Review of antibody Fv variants against a WXG100 family type VII secretion target

The target was a WXG100 family type VII secretion target from Eubacteriales.

Target sequence (residues cited without a prefix): MAKSNSSGQVNHLDTINFNETILAFNGYIKRYEGIVSSVDQITGQVLARWDGVGHDAFEKDCKQVQLNLKDIAGIMYDLRDALTNAHSEYMKTDNSLSKSFES

Starting Fv (heavy chain H: and light chain L:, each numbered sequentially): VH: QVQLVQSGAEVKKPGASVKLSCKASGYNFLVFFIHWVRQAPGQSLEWLGWIFPGLGLPQYSQKFQDRVTITRDTSARTSYMELSSLRSGDTAVYFCARDLGEPPIGEDNYWGKGTLVTVSS VL: DIQMTQSPDSLAVSLGERATINCKSSQSLLDSRLNINSVAWYQQKPGQPPKVLIYWNSYRVSGVPDRFSASGSGTDFTLTISSLQAADVAVYYCHQDYTIPQTFGQGTKVEIK

The two are predicted to dock like this:
Amino acid sequence: MAKSNSSGQVNHLDTINFNETILAFNGYIKRYEGIVSSVDQITGQVLARWDGVGHDAFEKDCKQVQLNLKDIAGIMYDLRDALTNAHSEYMKTDNSLSKSFES
Amino acid sequence: QVQLVQSGAEVKKPGASVKLSCKASGYNFLVFFIHWVRQAPGQSLEWLGWIFPGLGLPQYSQKFQDRVTITRDTSARTSYMELSSLRSGDTAVYFCARDLGEPPIGEDNYWGKGTLVTVSS
Amino acid sequence: DIQMTQSPDSLAVSLGERATINCKSSQSLLDSRLNINSVAWYQQKPGQPPKVLIYWNSYRVSGVPDRFSASGSGTDFTLTISSLQAADVAVYYCHQDYTIPQTFGQGTKVEIK
């Protein structure tokens, strides 16, 4: 079984740093999504007042912008998940190293 | 340190407008939402809207959408909230607050002290 | 709009005893992608602005005493003061930032019995 720690210090500091980083990153994502919502509302207001042929072209562009912004959100989630996985792999390596020194 | 300094108390008659200010310091003004929230005497808190200062894009509670305007001046690091067509039910303390976003620091005050607006004939 | 309903409206607790405040939302506040509950807890004393105690129903703000904790998920949330002190006499609000308009509970007044 994996050991509980290698004197406790490394696990404690690493856990605090990663938790704070994930927390901050989740905060960035939530703020980004608020901004995307503000943009969507403004463009919707413009479309509601718009008459004529330019309306359909602008509406199409607005929909594409929203899809692109959602894709960026997806990349941010993937990066957060990659950070979480890297932390998990670091903890596995540290536990394995401690175990081999004791054997 | 985060600090939000609000303008002083206002007394208005019904039908008038009021414009309140909220000057921010101690952080990057452009990258955190500013919220406007009010509290009538003895009542709970009521969200009016917010603005992202970097883009100047507000969103409003639908209840207030026709009467509230939230703006900002980036060089003054100040947000403004204007409420028009005032009525006695608008008597309240009006707060501005910076969005929590990242983990908040305990010594920072993310809320202004509030501005009392009294609407009376 | 998401309704936030607190119970009780007021609470009298003996000094040193546990105080428990409940908050129920009209829809789930769990953001499954972020894995957070979009709930904050505020304390407000007379003549002062609200002060955030706990955000995302889990994270105590630096400087807030560890007797304050939060639990629950989805639609049911709880603020607990494990050992009530005189400084804790205030009105407490739950708040959601899951969607706009952001909304607050009606408040729970906590007093010393």
């Amino acid at each position: 079984m994996a050991k509980s720690n290698s004197s406790g210090q490394v696990n404690h500091l690493d856990t605090i740093n990663f938790n704070e980083t994930i927390l901050a990153f989740n905060g960035y994502i939530k703020r980004y999504e608020g901004i995307v919502s503000s943009v969507d509302q403004i463009t919707g207001q413009v479309l509601a007042r718009w008459d004529g042929v330019g309306h359909d072209a602008f509406e199409k562009d607005c929909k594409q912008v929203q899809l692109n912004l959602k894709d960026i959100a997806g990349i941010m989630y993937d990066l957060r998940d990659a950070l979480t996985n890297a932390h998990s792999e670091y903890m596995k390596t540290d536990n394995s190293l401690s175990k081999s020194f004791e054997s | 340190q985060v600090q939000l300094v609000q303008s002083g108390a206002e007394v208005k008659k019904p039908g008038a407008s009021v414009k309140l200010s909220c000057k921010a310091s101690g952080y990057n003004f452009l990258v955190f939402f500013i919220h406007w929230v009010r509290q009538a005497p003895g009542q709970s808190l009521e969200w009016l809207g917010w603005i992202f200062p970097g883009l100047g894009l507000p969103q409003y509670s639908q209840k207030f959408q026709d009467r509230v305007t939230i703006t900002r001046d980036t060089s003054a690091r100040t947000s403004y909230m204007e409420l028009s067509s005032l009525r006695s039910g608008d008597t309240a303390v009006y707060f501005c607050a910076r969005d929590l976003g990242e983990p908040p620091i305990g010594e920072d005050n993310y809320w202004g002290k509030g501005t009392l607006v009294t609407v009376s004939s | 709009d998401i309704q936030m309903t607190q119970s009780p409206d007021s609470l009298a607790v003996s000094l040193g005893e546990r105080a428990t405040i409940n908050c129920k939302s009209s829809q789930s506040l769990l953001d499954s992608r972020l894995n957070i509950n979009s709930v904050a807890w505020y304390q407000q004393k007379p003549g002062q602005p609200p002060k955030v105690l706990i955000y995302w129903n889990s994270y105590r703000v630096s400087g807030v005493p560890d007797r304050f904790s939060a639990s629950g998920s989805g639609t049911d949330f709880t603020l607990t003061i494990s050992s009530l002190q005189a400084a804790d006499v205030a009105v407490y609000y739950c708040h959601q930032d899951y969607t706009i308009p952001q909304t607050f509970g009606q408040g729970t007044k906590v007093e010393i019995k």

Every structure and outcome described here was predicted by computation, and none was measured.

Variant 1. The starting design served as the template for H:F33S, H:Q59I and L:Y59A. H:Phe33 had rested against Arg31, Gly34 and Ile35, H:Gln59 had hydrogen-bonded to Ser37, Ser38 and Gln41, and L:Tyr59 had touched Leu23. With these swaps in place, the binder was predicted to underperform the template by a wide margin, and they were dropped. No reliable complex emerged. Removing two aromatic rings and a hydrogen-bonding amide probably stripped away too much of the interface, though the share of each was unknown.

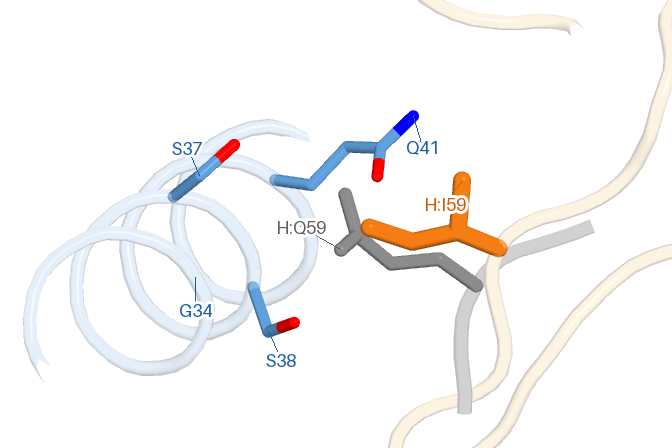
H:Q59I beside Gly34, Ser37, Ser38 and Gln41, with the old side chain in gray, the new one in orange and target residues in blue. In every panel, a dashed line is a polar contact in that particular model; the text follows the consensus of the predictions, so the two can differ.

Variant 2. H:V31E and H:F32H changed neighbors in CDR-H1, where H:Val31 had made a backbone hydrogen bond to the target's Arg31 and H:Phe32 had leaned on the same arginine. Predicted binding after the swaps improved, and this variant became the template. H:Glu31 kept the backbone bond, while H:His32 only grazed Arg31. An acid near an arginine might have helped electrostatically, but no salt bridge appeared, and the contacts did not explain the gain.

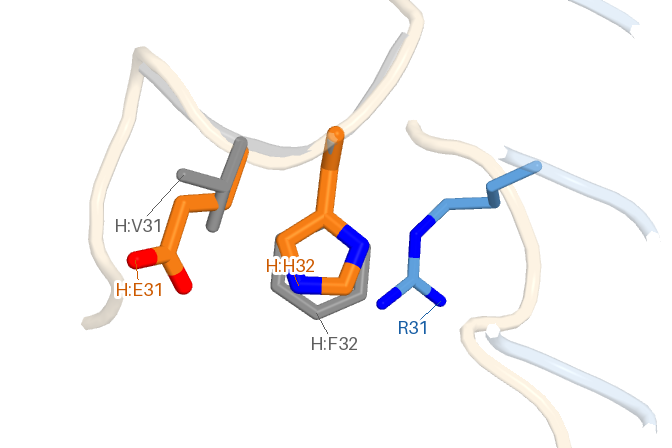
H:V31E and H:F32H beside the target's Arg31.

Variant 3. H:L57N was paired with L:D97W. H:Leu57 in CDR-H2 had lain against Ser38, Val39 and Ile42, and L:Asp97 in CDR-L3 had held Lys30 through a salt bridge and a backbone hydrogen bond. The computed effect on binding was strongly negative, so the template stood. The variant could not be placed on the target with confidence. Either swap could have been responsible, since asparagine is a poor partner for aliphatic side chains and tryptophan cannot balance a lysine's charge.

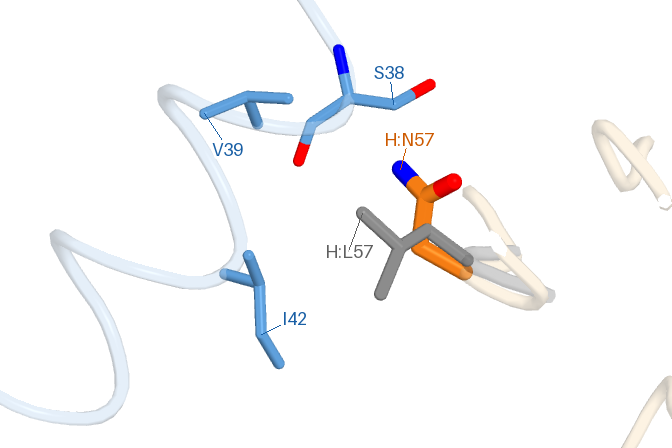
H:L57N overlaid on the template's pose, with Ser38, Val39 and Ile42.

Variant 4. H:G101F and H:P103Y put two aromatic rings into CDR-H3. H:Gly101 had scarcely reached Arg31, and H:Pro103 had sat against Leu23 and Ala24. With both rings in place, the binder was predicted to outperform the template and replaced it. H:Phe101 covered Gly27, Lys30 and Arg31 and made a backbone hydrogen bond to Arg31, while H:Tyr103 met Glu20 and Leu23. Elsewhere, H:His32 settled against Arg31 and L:Leu34 gained a backbone bond to Arg80. The phenyl ring plausibly filled the hollow that Gly27 left on the helix surface, although neither swap was tested alone.

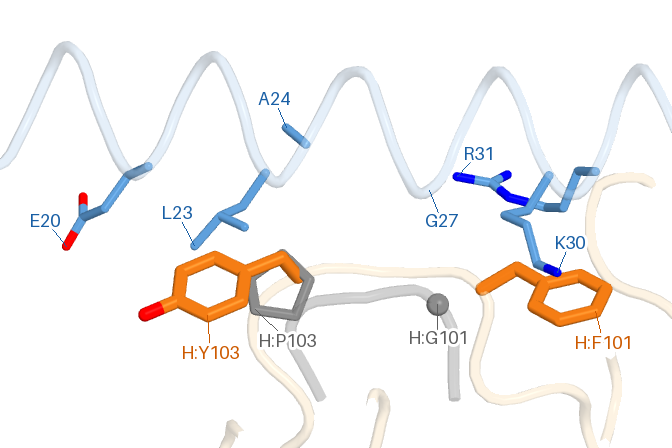
H:G101F and H:P103Y with Glu20, Leu23, Ala24, Gly27, Lys30 and Arg31.

Variant 5. H:F33Y added a hydroxyl to the ring lying on Arg31, Gly34 and Ile35, and L:I36A shortened a side chain that had brushed Asn26 and Lys30. Modelled binding after these swaps was sharply reduced, and neither was kept. H:Tyr33 still touched Arg31 and Gly34 but exchanged its packing against Ile35 for a hydrogen bond to that residue's backbone. L:Ala36 made no lasting contact. H:His32 left Arg31, H:Trp50 left Gly34 and L:Leu34 left Ile29. The hydroxyl may have disturbed a close fit, or L:Ile36 may have been supporting CDR-L1.

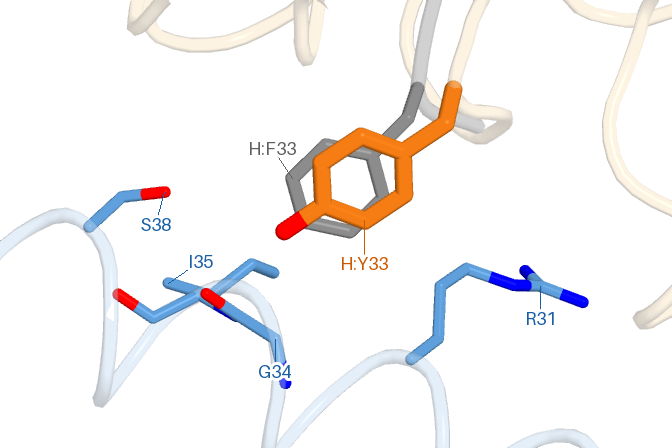
H:F33Y with Arg31, Gly34, Ile35 and Ser38.

Variant 6. The swaps were H:E31D, L:D31N and L:I100P. H:Glu31 had bonded to Arg31 through its backbone, L:Asp31 had sat near the similarly charged Glu33, and L:Ile100 had lightly touched Ser37 and Gln41. Their predicted effect on binding was positive, and all three entered the template. H:Asp31 retained the backbone bond, L:Asn31 hydrogen-bonded to Tyr77, and L:Pro100 grazed Ser37. H:Trp50 gained a hydrogen bond to Ser38 and H:Leu55 reached Ile35, while H:Gln59 lost its bond to the Ser37 backbone. Trading charge repulsion for a hydrogen bond at L:31 was a plausible explanation, but the other swaps could also have contributed.

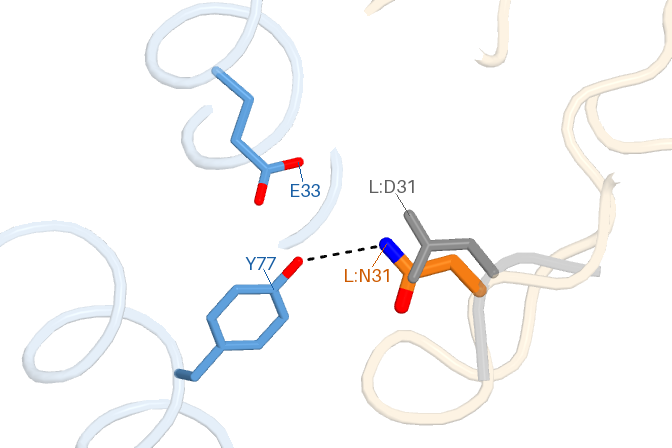
L:D31N with Glu33 and Tyr77.

Variant 7. H:F33L replaced the ring over Arg31, Gly34 and Ile35, and H:E102T changed a residue in marginal contact with Gly27. Carrying this pair, the binder fell far short of the template in the prediction and was set aside. H:Leu33 only skimmed Arg31, and H:Thr102 had no stable partner. H:Phe52 and L:Trp56 picked up contacts, but H:His32 came off Arg31, H:Phe101 lost its backbone bond and H:Tyr103 left Leu23. Leucine probably could not reproduce the broad, flat face that phenylalanine had presented to the helix.

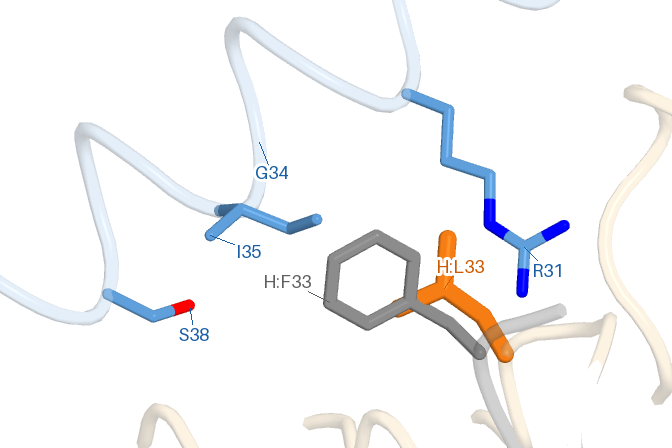
H:F33L with Arg31, Gly34, Ile35 and Ser38.

Variant 8. H:D31V and H:H32F restored the starting residues at two positions that had engaged Arg31, by a backbone bond and by packing respectively. Predicted binding after the swaps was essentially unchanged, and the template kept H:Asp31 and H:His32. The restored residues made the same contacts, and H:Asp99 also came against Arg31. A backbone bond needs no particular side chain, which may explain the tolerance at H:31. Whatever had helped in variant 2 was apparently dispensable in this later background.

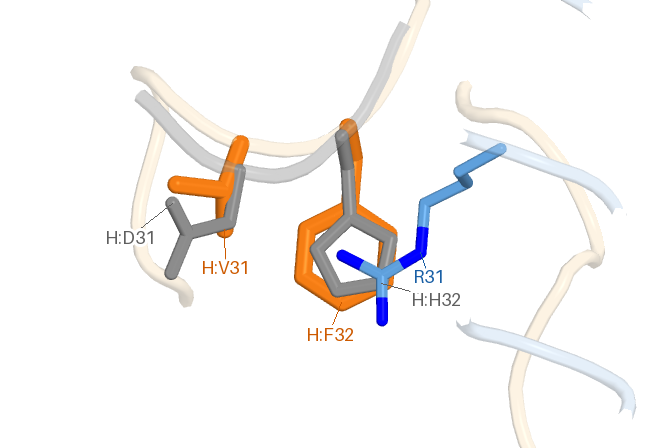
H:D31V and H:H32F beside the target's Arg31.

Variant 9. H:Y103L and L:W56F reduced the size of two aromatic residues. H:Tyr103 had contacted Glu20 and Leu23, and L:Trp56 in CDR-L2 had covered Asn26 and Gly27. The expected effect on binding was negative, and the template was retained. H:Leu103 found no lasting contact, while L:Phe56 shifted to Lys30. L:Leu34 gained packing against Arg80, but the backbone bonds from L:Arg33 to Arg80 and from L:Leu34 to Asn26 disappeared, as did the H:His32 contact. The larger rings probably supplied the reach needed along this part of the helix.

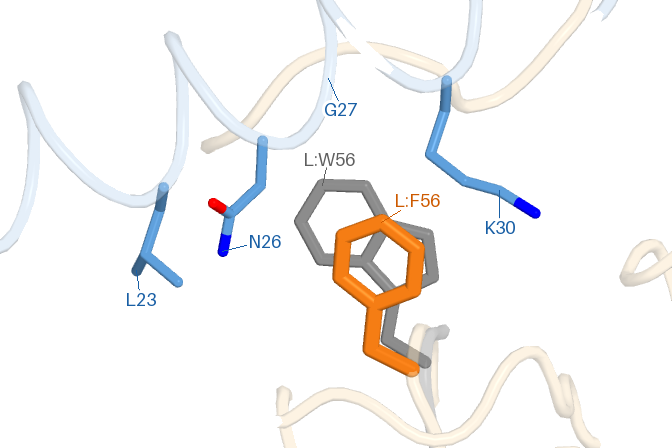
L:W56F with Leu23, Asn26, Gly27 and Lys30.

Variant 10. H:F101D came with L:R33L. H:Phe101 had spanned Gly27, Lys30 and Arg31, while L:Arg33 in CDR-L1 had lain against Tyr77, formed salt bridges with Asp78 and Asp81, and made a backbone bond to Arg80. With these swaps, the binder was predicted to underperform the template and was not carried forward. H:Asp101 touched only Arg31, and L:Leu33 only Tyr77. L:Asn31 switched its hydrogen bond from Tyr77 to Glu33, and L:Leu34 lost its Tyr77 contact and its bond to Asn26. The new acid formed no salt bridge, so there was apparently little to offset the lost ring and charge pairs.

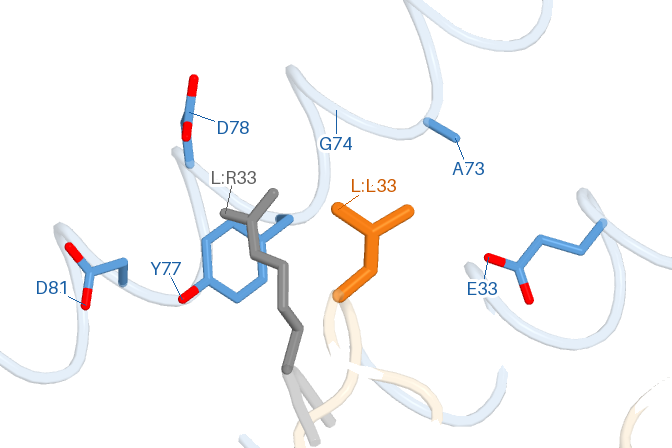
L:R33L with Glu33, Tyr77, Asp78, Asp81 and nearby target residues.

Variant 11. L:R33G, L:L34Y and L:P100R were made together. L:Arg33 had engaged Tyr77, Asp78, Arg80 and Asp81, L:Leu34 had nestled among Asn26, Ile29, Lys30 and Tyr77, and L:Pro100 had just reached Ser37. Computed binding after the swaps was greatly reduced, leaving the template as it was. With no dependable bound structure, the cause remained uncertain. Glycine removed the salt-bridging side chain and may have loosened the loop, tyrosine may have overfilled the leucine's niche, and arginine added bulk and charge to CDR-L3.

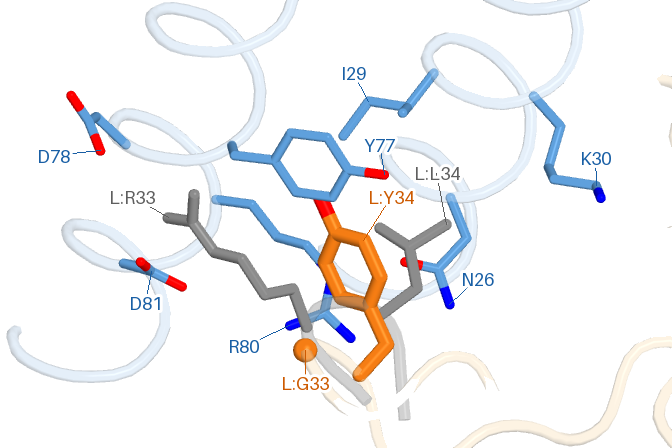
L:L34Y and L:R33G overlaid on the template's pose, with Asn26, Ile29, Lys30, Tyr77, Asp78, Arg80 and Asp81.

Variant 12. H:D31V was combined with L:D97S. H:Asp31 had made the backbone bond to Arg31, and L:Asp97 had paired with Lys30. The predicted effect on binding was severely negative, and both swaps were discarded. No trustworthy binding arrangement was found. Because valine at H:31 had been tolerated in variant 8, albeit alongside H:Phe32, suspicion fell mainly on L:D97S. Serine is small and unlikely to clash, which suggested that the missing negative charge mattered.

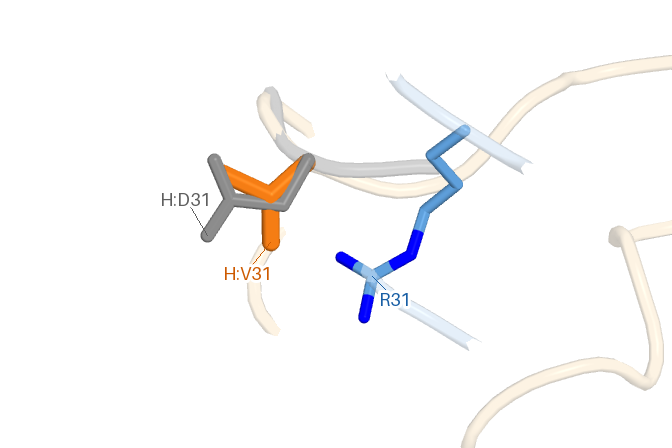
H:D31V overlaid on the template's pose, beside the target's Arg31.

Variant 13. H:L57Y enlarged the residue resting on Ser38 and Val39, and L:D97K reversed the charge facing Lys30. With the two in place, the binder was modelled to perform far below the template, which was kept. Its position on the target was too uncertain to assign contacts. Repulsion between the two lysines was a likely cause, although crowding by the tyrosine could not be excluded.

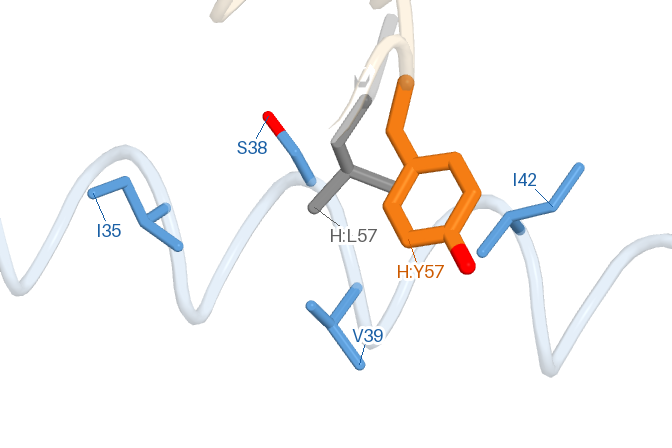
H:L57Y with Ile35, Ser38, Val39 and Ile42.

Variant 14. The swaps were H:F33H, H:F101W and H:E102K. H:Phe33 had covered Arg31, Gly34 and Ile35, H:Phe101 had lain across Gly27, Lys30 and Arg31, and H:Glu102 had brushed Gly27. Binding after these changes was predicted to be reduced, and the template stayed. H:His33 kept only faint contact with the same partners, H:Trp101 moved onto Gly27 and Tyr28, and H:Lys102 engaged nothing steadily. H:Phe52 gained Arg31 and L:Trp56 gained Leu23, while H:His32 lost Arg31 and L:Leu34 lost its bond to Asn26. Aromatic character alone seemed insufficient, with ring size and polarity probably also affecting the fit.

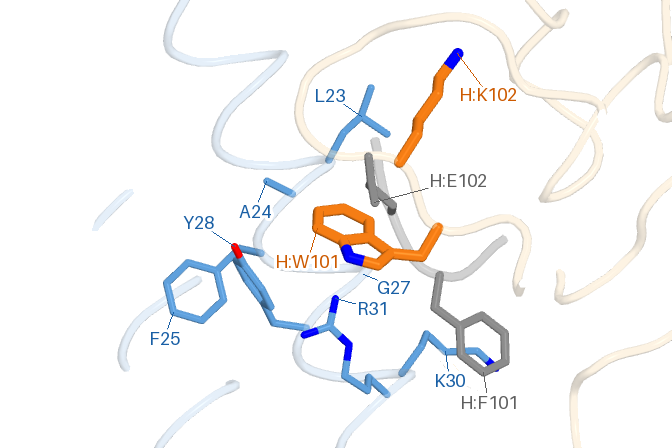
H:F101W and H:E102K with Gly27, Tyr28, Lys30, Arg31 and nearby target residues.

Variant 15. H:P58M altered a CDR-H2 residue that had hardly touched Ser38, and H:Y103V removed the ring lying on Glu20 and Leu23. The computed effect on binding was large and negative, so neither swap was adopted. No well-defined complex was available to explain it. Valine probably lacked the tyrosine's reach, as leucine seemed to in variant 9, and the proline may have been holding H:Leu57 and H:Gln59 in position.

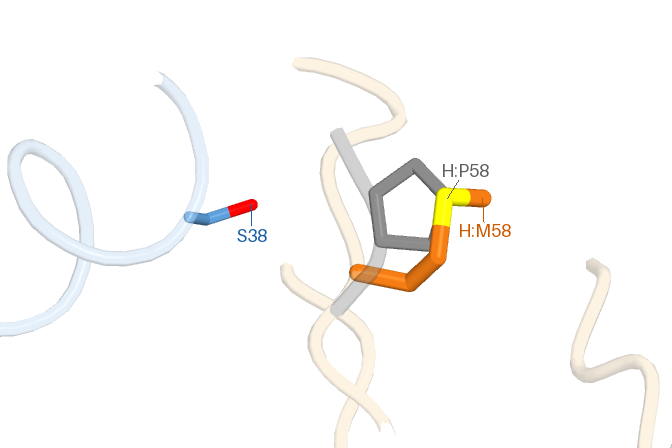
H:P58M beside the target's Ser38.

Variant 16. H:P58S replaced the same proline near Ser38, and L:D97R replaced the acidic partner of Lys30. With these swaps in place, the binder was predicted to underperform the template heavily and was rejected. It had no reliable placement on the target. Arginine would be expected to repel Lys30, and serine may have made CDR-H2 more flexible.

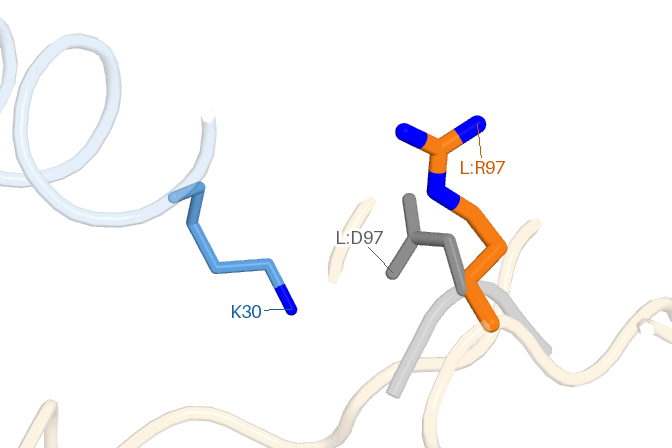
L:D97R overlaid on the template's pose, beside Lys30.

The best design overall was variant 6, which differed from the start by H:V31D, H:F32H, H:G101F, H:P103Y, L:D31N and L:I100P. It was predicted to bind far better than the starting Fv, and its interface was modelled with confidence.

Final sequence: VH: QVQLVQSGAEVKKPGASVKLSCKASGYNFLDHFIHWVRQAPGQSLEWLGWIFPGLGLPQYSQKFQDRVTITRDTSARTSYMELSSLRSGDTAVYFCARDLFEYPIGEDNYWGKGTLVTVSS VL: DIQMTQSPDSLAVSLGERATINCKSSQSLLNSRLNINSVAWYQQKPGQPPKVLIYWNSYRVSGVPDRFSASGSGTDFTLTISSLQAADVAVYYCHQDYTPPQTFGQGTKVEIK

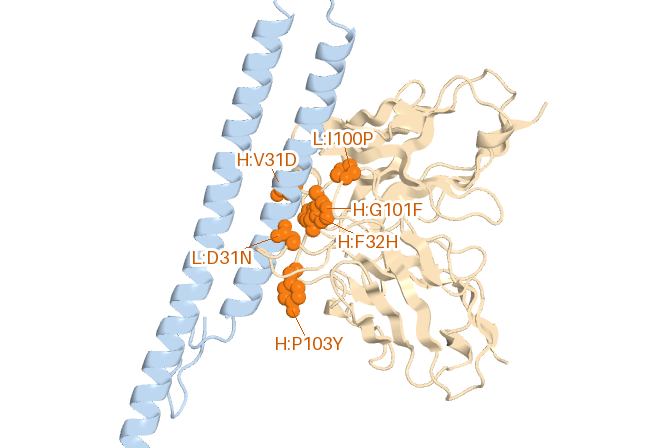
The whole final complex, with the target in pale blue, the binder in pale orange and the side chains that differ from the start as orange spheres.

The predictions favored a binder that laid rings along the target's helical surface from Glu20 to Ile35. Phenylalanine was preferred at H:33, over Gly34 and Ile35, and at H:101, over Gly27 and the long side chains of Lys30 and Arg31. The larger H:Tyr103 and L:Trp56 extended that cover to Glu20, Leu23 and Asn26. Farther along, the favored design kept hydrophobic H:Leu57 on Val39 and polar H:Gln59 bonded to Ser37 and Ser38, with H:Pro58 between them.

In the light chain, the predictions favored matched charges: an acid at L:97 for Lys30, an arginine at L:33 for Asp78 and Asp81, and a neutral amide at L:31 near Glu33 and Tyr77. L:Leu34 bridged Ile29 and Tyr77 with a moderately sized hydrophobic side chain.

The clearest change to avoid was replacing L:Asp97, since every variant that did so was predicted to bind far worse. Variants that altered H:Phe33, H:Phe101, H:Leu57, H:Pro58 or L:Arg33, or shortened H:Tyr103, also fared worse, whereas H:31 and H:32 accepted different side chains. Because the swaps always came in groups, these preferences for individual positions remained inferences.